# Side-chain swaps in a nanobody against a C40 family peptidase

The target was a C40 family peptidase from Methylococcaceae.

Target sequence: MLLVGCASTPPVPEVKRYPPVVTYALSLQGAPYRWGKASPEEGFDCSGFVQHVYAQQGIRIPRTVSEMAVALPQVSKSDLHAGDLVLFNTVRNKASHVGLYIQDRKFIHAPSSRAGKVQISSLENQYWRQRFIGVRRPNGLEE

Starting nanobody, numbered sequentially along the chain: DVQLVESGGGLVQPGGSLRLSCAASESTSKTYFFAWYRQGPGEQRELVAVIPSKGKTNYADSVKGRFTISRDNAKNMVYLLMSNLRPEDTAVYYCNRDFYRPWGQGTQVTVSS

The predicted pose of the binder on its target:
């Protein structure tokens, strides 16, 4: 219920300050994983998720992880910022998985049909740590 | 909406060179990425070169040092200069803008020993 004419406002939960790309990505948490899909209505695979999130910011990035690995600027792991793309090798020795970095060694991604949904994972988790291969920073954020 | 037409392919001996061209039907000045892809016989299409409107070009490891992508927004053209060609470079080559799905017909490059 809205209070009209009151000097007080309802308490606002403490919210971490994120770039809009991260805020939007977090709003999609729980969206279903769907191989080959890239929209909230249909669901997402890993690269479709990050492509959609960046498209909502007016920034175009490639559809596949292997394309992102070639096309997007590399950033060292020590220079990792909120919104950066974290790449992983989950299938042989190639870039095959991608997530969007949040903070505190955590990233959001659409991991697999087995996990079923967009969710947050940790770069410190042994599975992801062993498979981490690099960071990419889509250009339009520097404008 | 923008149509891209690839040309400049052909038959070349190993070690040879070709320059591929990509003509856009509309102005290229607002396109952030142009890219060249290729698809060899029985293979999946792969990205080989990317040129952003600002910043550095990037290449797949398999072509780095041999291929050079460039763009000329005044002429609405994108180019791929291919040097020291190898039989494994045999493929249909496709130009692409901003990673949009619709593909043109491409241009065939055949490197025959």
């Amino acid at each position: 219920m809205l209070l009209v004419g009151c000097a007080s406002t309802p308490p606002v939960p403490e919210v971490k300050r994120y770039p809009p790309v991260v805020t939007y990505a977090l709003s999609l948490q729980g969206a279903p994983y769907r191989w080959g899909k890239a929209s909230p209505e249909e669901g997402f695979d890993c690269s479709g998720f990050v492509q959609h999130v960046y498209a909502q910011q007016g920034i175009r990035i490639p559809r596949t992880v292997s394309e992102m690995a070639v096309a997007l600027p590399q950033v060292s792991k020590s220079d990792l910022h909120a919104g950066d793309l974290v790449l992983f090798n989950t299938v042989r020795n190639k870039a095959s998985h991608v997530g969007l970095y949040i903070q505190d060694r955590k990233f959001i991604h659409a991991p697999s049909s087995r996990a079923g949904k967009v969710q947050i994972s940790s770069l410190e988790n042994q599975y992801w740590r062993q498979r981490f291969i690099g960071v990419r920073r889509p250009n339009g954020l520097e404008e | 909406d923008v149509q891209l037409v690839e040309s400049g392919g052909g038959l070349v001996q190993p070690g040879g060179s070709l320059r591929l061209s990509c003509a856009a039907s509309e102005s290229t000045s607002k396109t952030y990425f142009f890219a060249w892809y290729r698809q060899g016989p029985g293979e999946q299409r792969e990205l080989v070169a990317v040129i952003p409107s600002k910043g550095k070009t990037n290449y797949a490891d398999s072509v780095k040092g041999r291929f050079t992508i460039s763009r000329d927004n005044a002429k609405n053209m994108v180019y791929l200069l291919m040097s020291n060609l190898r039989p494994e470079d045999t493929a249909v080559y496709y130009c692409n803008r901003d990673f949009y799905r619709p593909w043109g017909q491409g241009t065939q490059v055949t490197v025959s020993s």

All structures and binding effects described here were computed, not measured.

## 1. Tyr32→Arg and Pro52→Arg

With Tyr32→Arg in CDR1 and Pro52→Arg in CDR2, predicted affinity rose sharply. Tyr32 had hydrogen-bonded to the target's Asn139, whereas Arg32 bonded to the backbone of Pro138 and lay against Glu143. Pro52 had made no lasting contact, but Arg52 reached the target's Pro73. Long, positive side chains plausibly suited the acidic end of the target chain, though neither swap was tested alone. Both were kept.

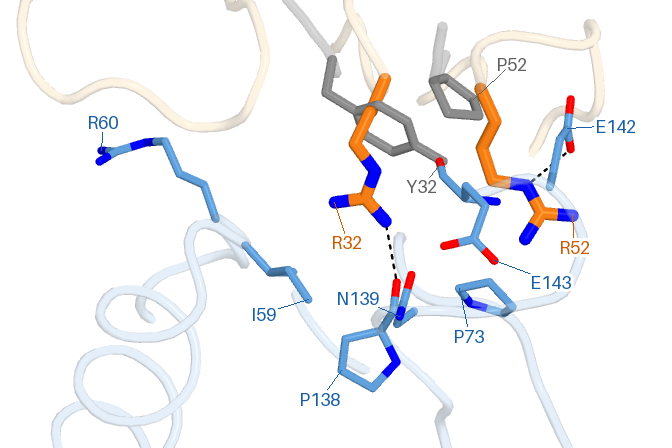
Tyr32→Arg and Pro52→Arg near the target's Pro73, Pro138, Asn139 and Glu143, with old side chains gray, new ones orange and target residues blue. Each close-up shows one of several predicted models, with close polar atoms joined by dashes; the text follows the consensus of the predictions, so the two can differ.

## 2. Arg52→Tyr, Lys54→Arg and Tyr100→Arg

Computed binding went down with Arg52→Tyr and Lys54→Arg in CDR2 plus Tyr100→Arg in CDR3. Tyr52 retained the contact with the target's Pro73 and added Leu141 and a hydrogen bond to the Ala71 backbone, while Arg54 met Glu143. Tyr100 had rested against the target's Arg60, however, and its replacement put two positive charges close together. Repulsion may have outweighed the gains.

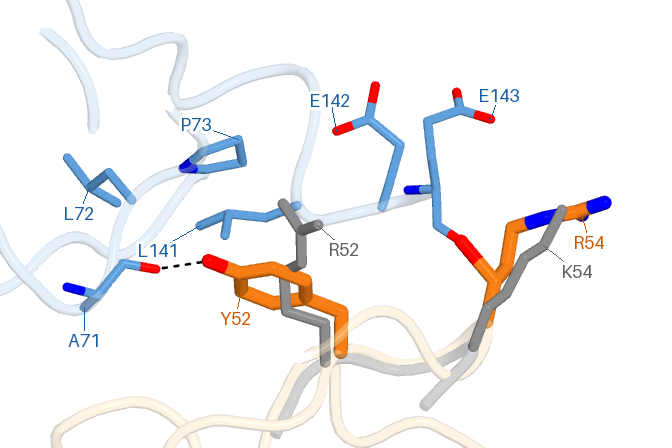
Arg52→Tyr and Lys54→Arg with the target's Ala71, Pro73, Leu141 and Glu143.

## 3. Tyr100→Thr

The predicted effect of Tyr100→Thr was positive, and the swap was carried forward. Threonine packed against the target's Arg60 as tyrosine had, so a large ring seemed unnecessary. Backbone hydrogen bonds from binder residues 98 and 99 to Arg60 disappeared, leaving the gain unexplained by contacts.

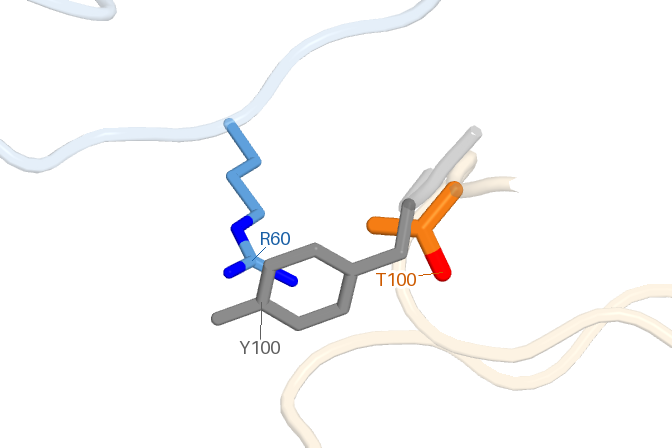
Tyr100→Thr beside the target's Arg60.

## 4. Ser53→Arg and Phe99→Ile

Pairing Ser53→Arg in CDR2 with Phe99→Ile in CDR3 made predicted affinity fall steeply. Ser53 had only grazed the target's Glu143, while Phe99 had covered Ile61, Pro62 and Ala71. The variant could not be placed reliably on the target. Isoleucine may have fitted that nonpolar patch less well than a flat ring, but Arg53 could also have been responsible.

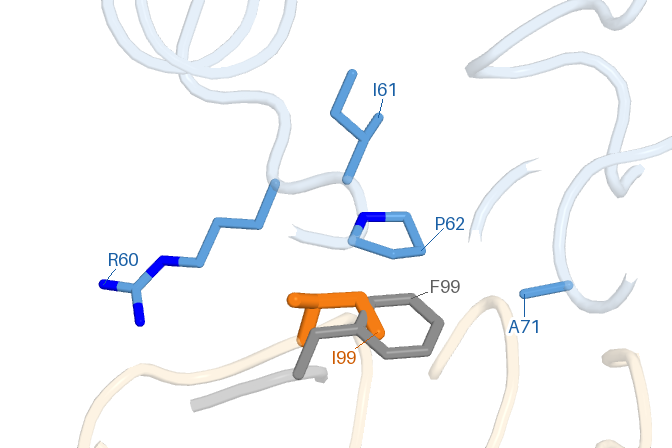
Phe99→Ile with the target's Arg60, Ile61, Pro62 and Ala71.

## 5. Arg52→Phe and Lys54→Arg

Computed binding went far down after Arg52→Phe and Lys54→Arg. The old residues had touched the target's Pro73 and Glu142, respectively. No dependable pose emerged, so the new contacts were unknown. Position 54 stayed positive, making the loss of charge and hydrogen-bond donors at 52 the likelier cause.

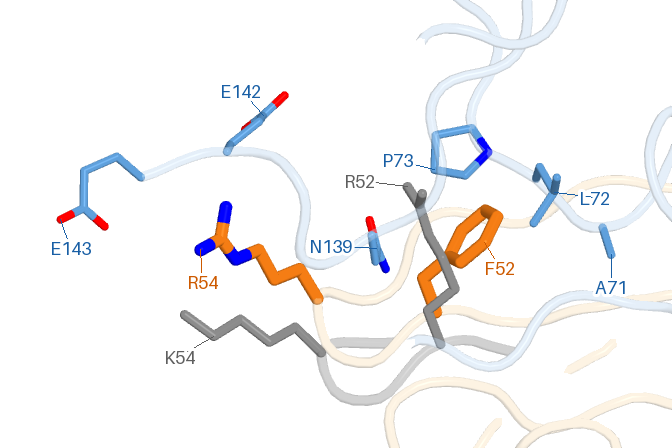
Arg52→Phe and Lys54→Arg near the target's Pro73, Glu142 and Glu143.

## 6. Thr28→Ile, Phe33→Val and Lys54→Arg

Thr28→Ile and Phe33→Val in CDR1, together with Lys54→Arg, raised predicted affinity. Neither residue at 28 held a contact. Phe33 had merely brushed the target, whereas the smaller Val33 packed against its Leu141, and position 54 shifted from Glu142 to Glu143.

The binder's Arg32 traded its hydrogen bond to Pro138 for one to the Arg60 backbone and also met Leu141, while Arg52 bonded to the Gly140 backbone. Removing the ring may have let these neighbors settle, although no swap could be credited individually. All three joined the best design so far.

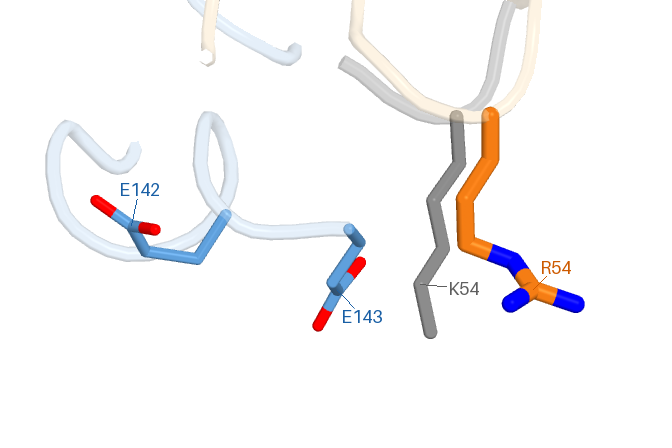
Lys54→Arg beside the target's Glu142 and Glu143.

## 7. Lys56→Ser and Thr100→Tyr

For Lys56→Ser in CDR2 with Thr100→Tyr, the predicted effect was negative. Ser56 hydrogen-bonded to the backbone of the target's Glu143, where lysine had held no contact, and Tyr100 lay against Arg60 as threonine had. The binder's Arg32, however, lost its Arg60 hydrogen bond, its Leu141 contact and a salt bridge to Glu142. The result agreed with trial 3's preference for threonine, without clearing Ser56.

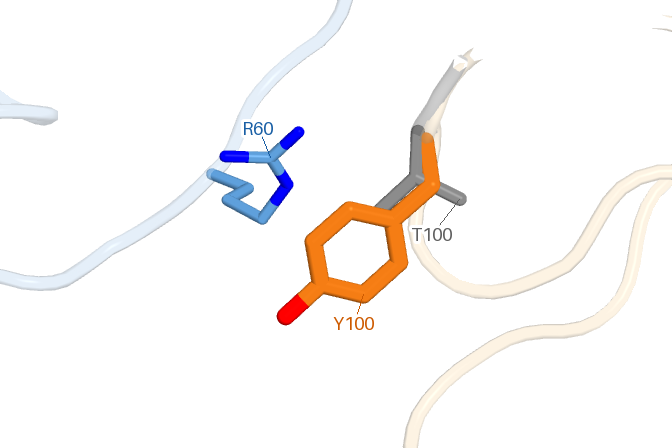
Thr100→Tyr beside the target's Arg60.

## 8. Arg32→Leu and Phe99→Lys

Predicted affinity fell a long way with Arg32→Leu and Phe99→Lys, and the complex had no trustworthy pose. Leucine could reproduce neither arginine's salt bridge to the target's Glu142 nor its side-chain hydrogen bonding. Lysine brought positive charge to a site where phenylalanine had covered nonpolar residues and touched the target's Arg60. Either mismatch might have sufficed.

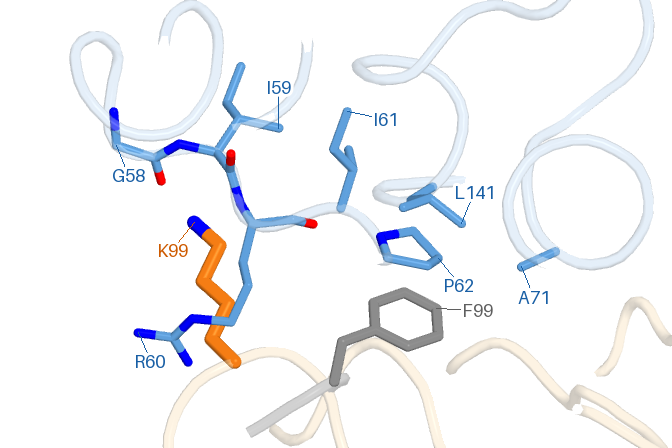
Phe99→Lys, with the variant laid onto the earlier design's pose, near the target's Arg60, Ile61, Pro62 and Ala71.

## 9. Arg52→His

Arg52→His alone sent computed binding sharply down. Histidine still touched the target's Leu141, but it lost Pro73 and hydrogen-bonded to the backbone of Ala71 instead of Gly140. The binder's Arg32 and Val33 also came away from Leu141. A shorter, mostly neutral side chain apparently could not support the same arrangement.

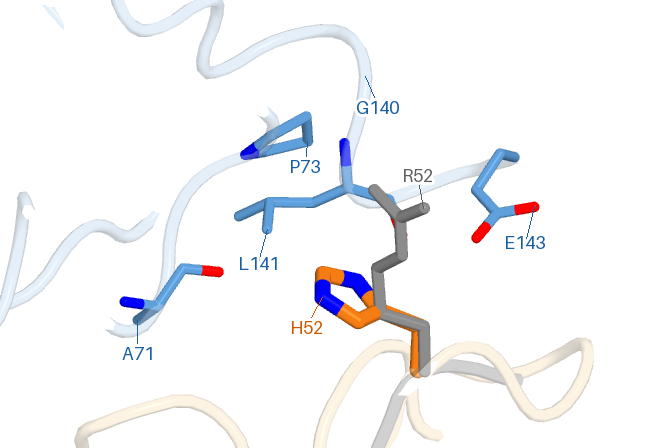
Arg52→His among the target's Ala71, Pro73, Gly140 and Leu141.

## 10. Asp98→Ile

The CDR3 swap Asp98→Ile had a strongly negative predicted effect. Aspartate had only skimmed the target's Arg60, and isoleucine made equally glancing contact with Ala71 and Leu141. Yet the binder's Arg32 and Arg52 lost their hydrogen bonds to Arg60 and Gly140. Asp98 had formed a salt bridge with Arg60 in the starting design, so its charge may still have helped, or it may have shaped the loop.

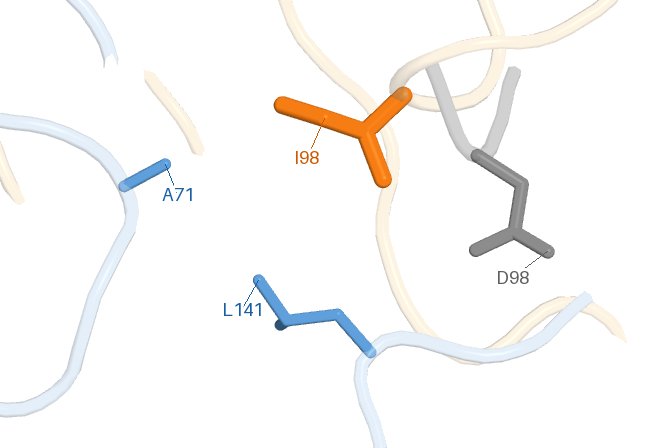
Asp98→Ile, with the old binder laid onto the new pose, near the target's Ala71 and Leu141.

## 11. Arg32→Pro, Arg52→Tyr and Arg54→Ser

Combining Arg32→Pro, Arg52→Tyr and Arg54→Ser lowered predicted affinity. Pro32 and Ser54 maintained none of the arginines' contacts, and Tyr52 engaged the target's Asn139 and Ala71 backbone in place of Pro73, Gly140 and Leu141. The binder's Tyr37 and Asn58 also lost hydrogen bonds, to Glu67 and Val70. Removing positive charge near the acidic chain end probably contributed.

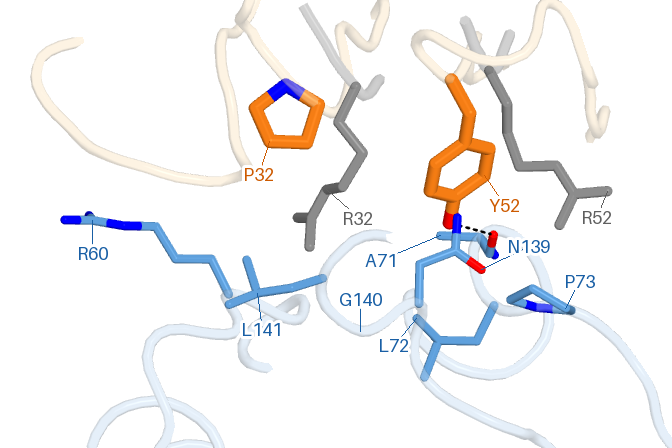
Arg52→Tyr and Arg32→Pro with the target's Arg60, Ala71, Pro73, Asn139 and Leu141.

## 12. Arg52→Lys

With Arg52→Lys, computed binding went down steeply. Lysine preserved the charge and the contact with the target's Leu141, but lost Pro73 and the Gly140 hydrogen bond. Charge alone was therefore insufficient. Arginine's flat guanidinium group, with its several donors, likely allowed packing and hydrogen bonding at once.

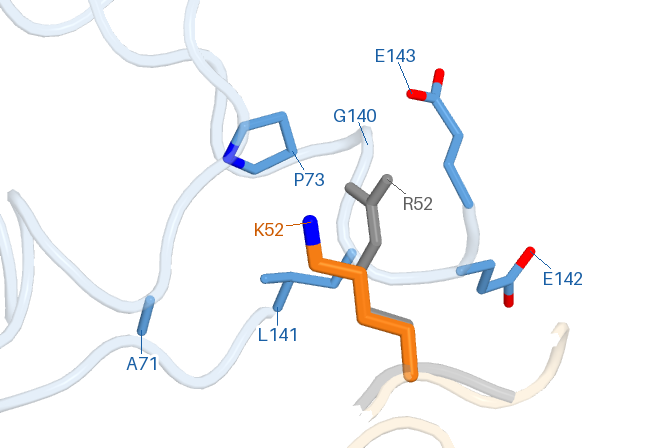
Arg52→Lys among the target's Pro73, Gly140 and Leu141.

## 13. Tyr59→Gln

Predicted affinity stayed about level after Tyr59→Gln in CDR2. Both residues made only marginal contact with the target's Val70, suggesting a tolerant position at the rim, although the binder's Val33 slipped off Leu141. The swap was not kept.

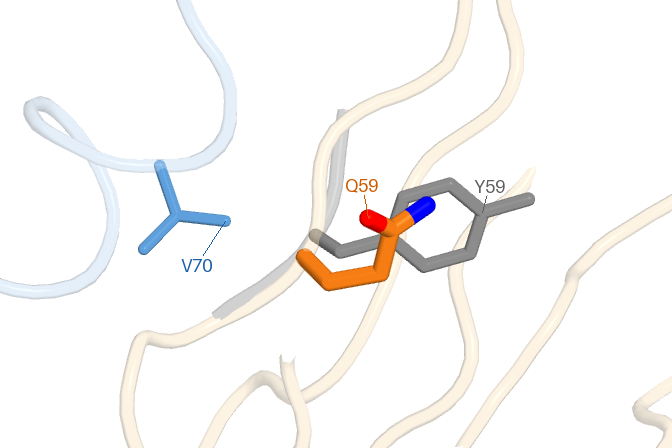
Tyr59→Gln beside the target's Val70.

## 14. Arg32→Trp and Arg52→Val

Together, Arg32→Trp and Arg52→Val had a large negative predicted effect. Trp32 lay against the target's Arg60 and Leu141 but lacked arginine's hydrogen bond and salt bridge. Val52 kept no steady contact, presumably being too short. Nonpolar packing did not appear to replace what the arginines had supplied.

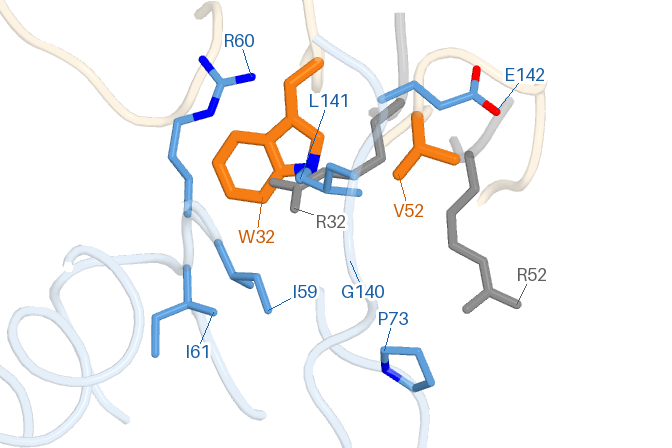
Arg32→Trp and Arg52→Val near the target's Arg60, Pro73, Gly140, Leu141 and Glu142.

## 15. Phe99→Tyr

Computed binding went down with Phe99→Tyr. The ring still covered the target's Arg60, Ile61, Pro62 and Ala71. The binder's Arg32 moved its backbone partner from Arg60 to Gly58 and gave up its Glu142 salt bridge, which Arg54 took over. The added hydroxyl may have fitted poorly at this largely nonpolar patch and displaced its neighbors.

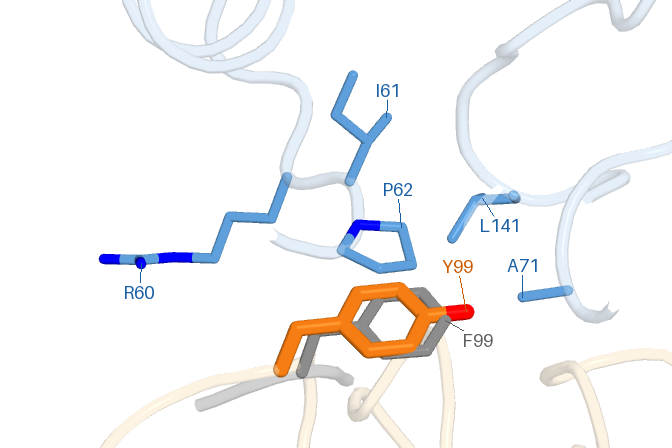
Phe99→Tyr against the target's Arg60, Ile61, Pro62 and Ala71.

## What the predictions favored

The best design overall came from trial 6 and carried Thr28→Ile, Tyr32→Arg, Phe33→Val, Pro52→Arg, Lys54→Arg and Tyr100→Thr. Its predicted affinity was far above that of the start, and its interface was modelled with confidence.

Final sequence: DVQLVESGGGLVQPGGSLRLSCAASESISKTRVFAWYRQGPGEQRELVAVIRSRGKTNYADSVKGRFTISRDNAKNMVYLLMSNLRPEDTAVYYCNRDFTRPWGQGTQVTVSS

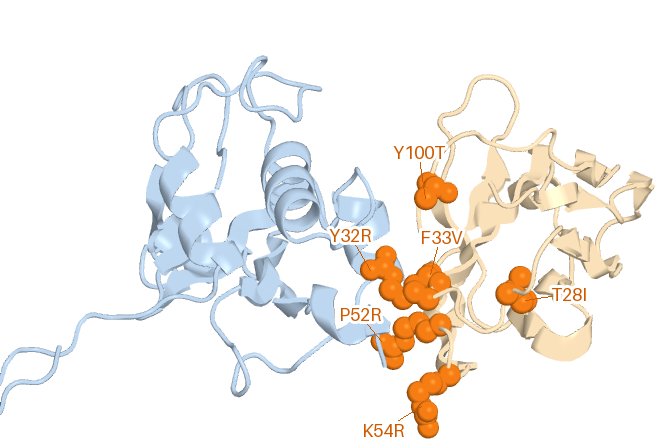
The final complex, with the target pale blue, the binder pale orange and side chains that differ from the start as orange spheres.

The predictions favored arginines facing the target's chain end. The clearest case was binder position 52, spanning Pro73, Gly140 and Leu141, where even lysine fared much worse. Arg32 linked the Arg60 backbone to Leu141 and Glu142, while Arg54 met Glu143 and Val33 touched Leu141, though these three were only tested alongside other swaps.

In CDR3, the preferred residues were phenylalanine at 99 over the target's Ile61, Pro62 and Ala71, aspartate at 98, and a small, neutral threonine at 100 beside Arg60. The binder's Tyr37, Leu47, Val50 and Asn58, never varied, held the helix bearing Glu67, Val70 and Ala71.

The predictions argued against replacing Arg52, stripping the charge from 32 or 98, adding a hydroxyl at 99 and, less certainly, setting a positive side chain against the target's Arg60.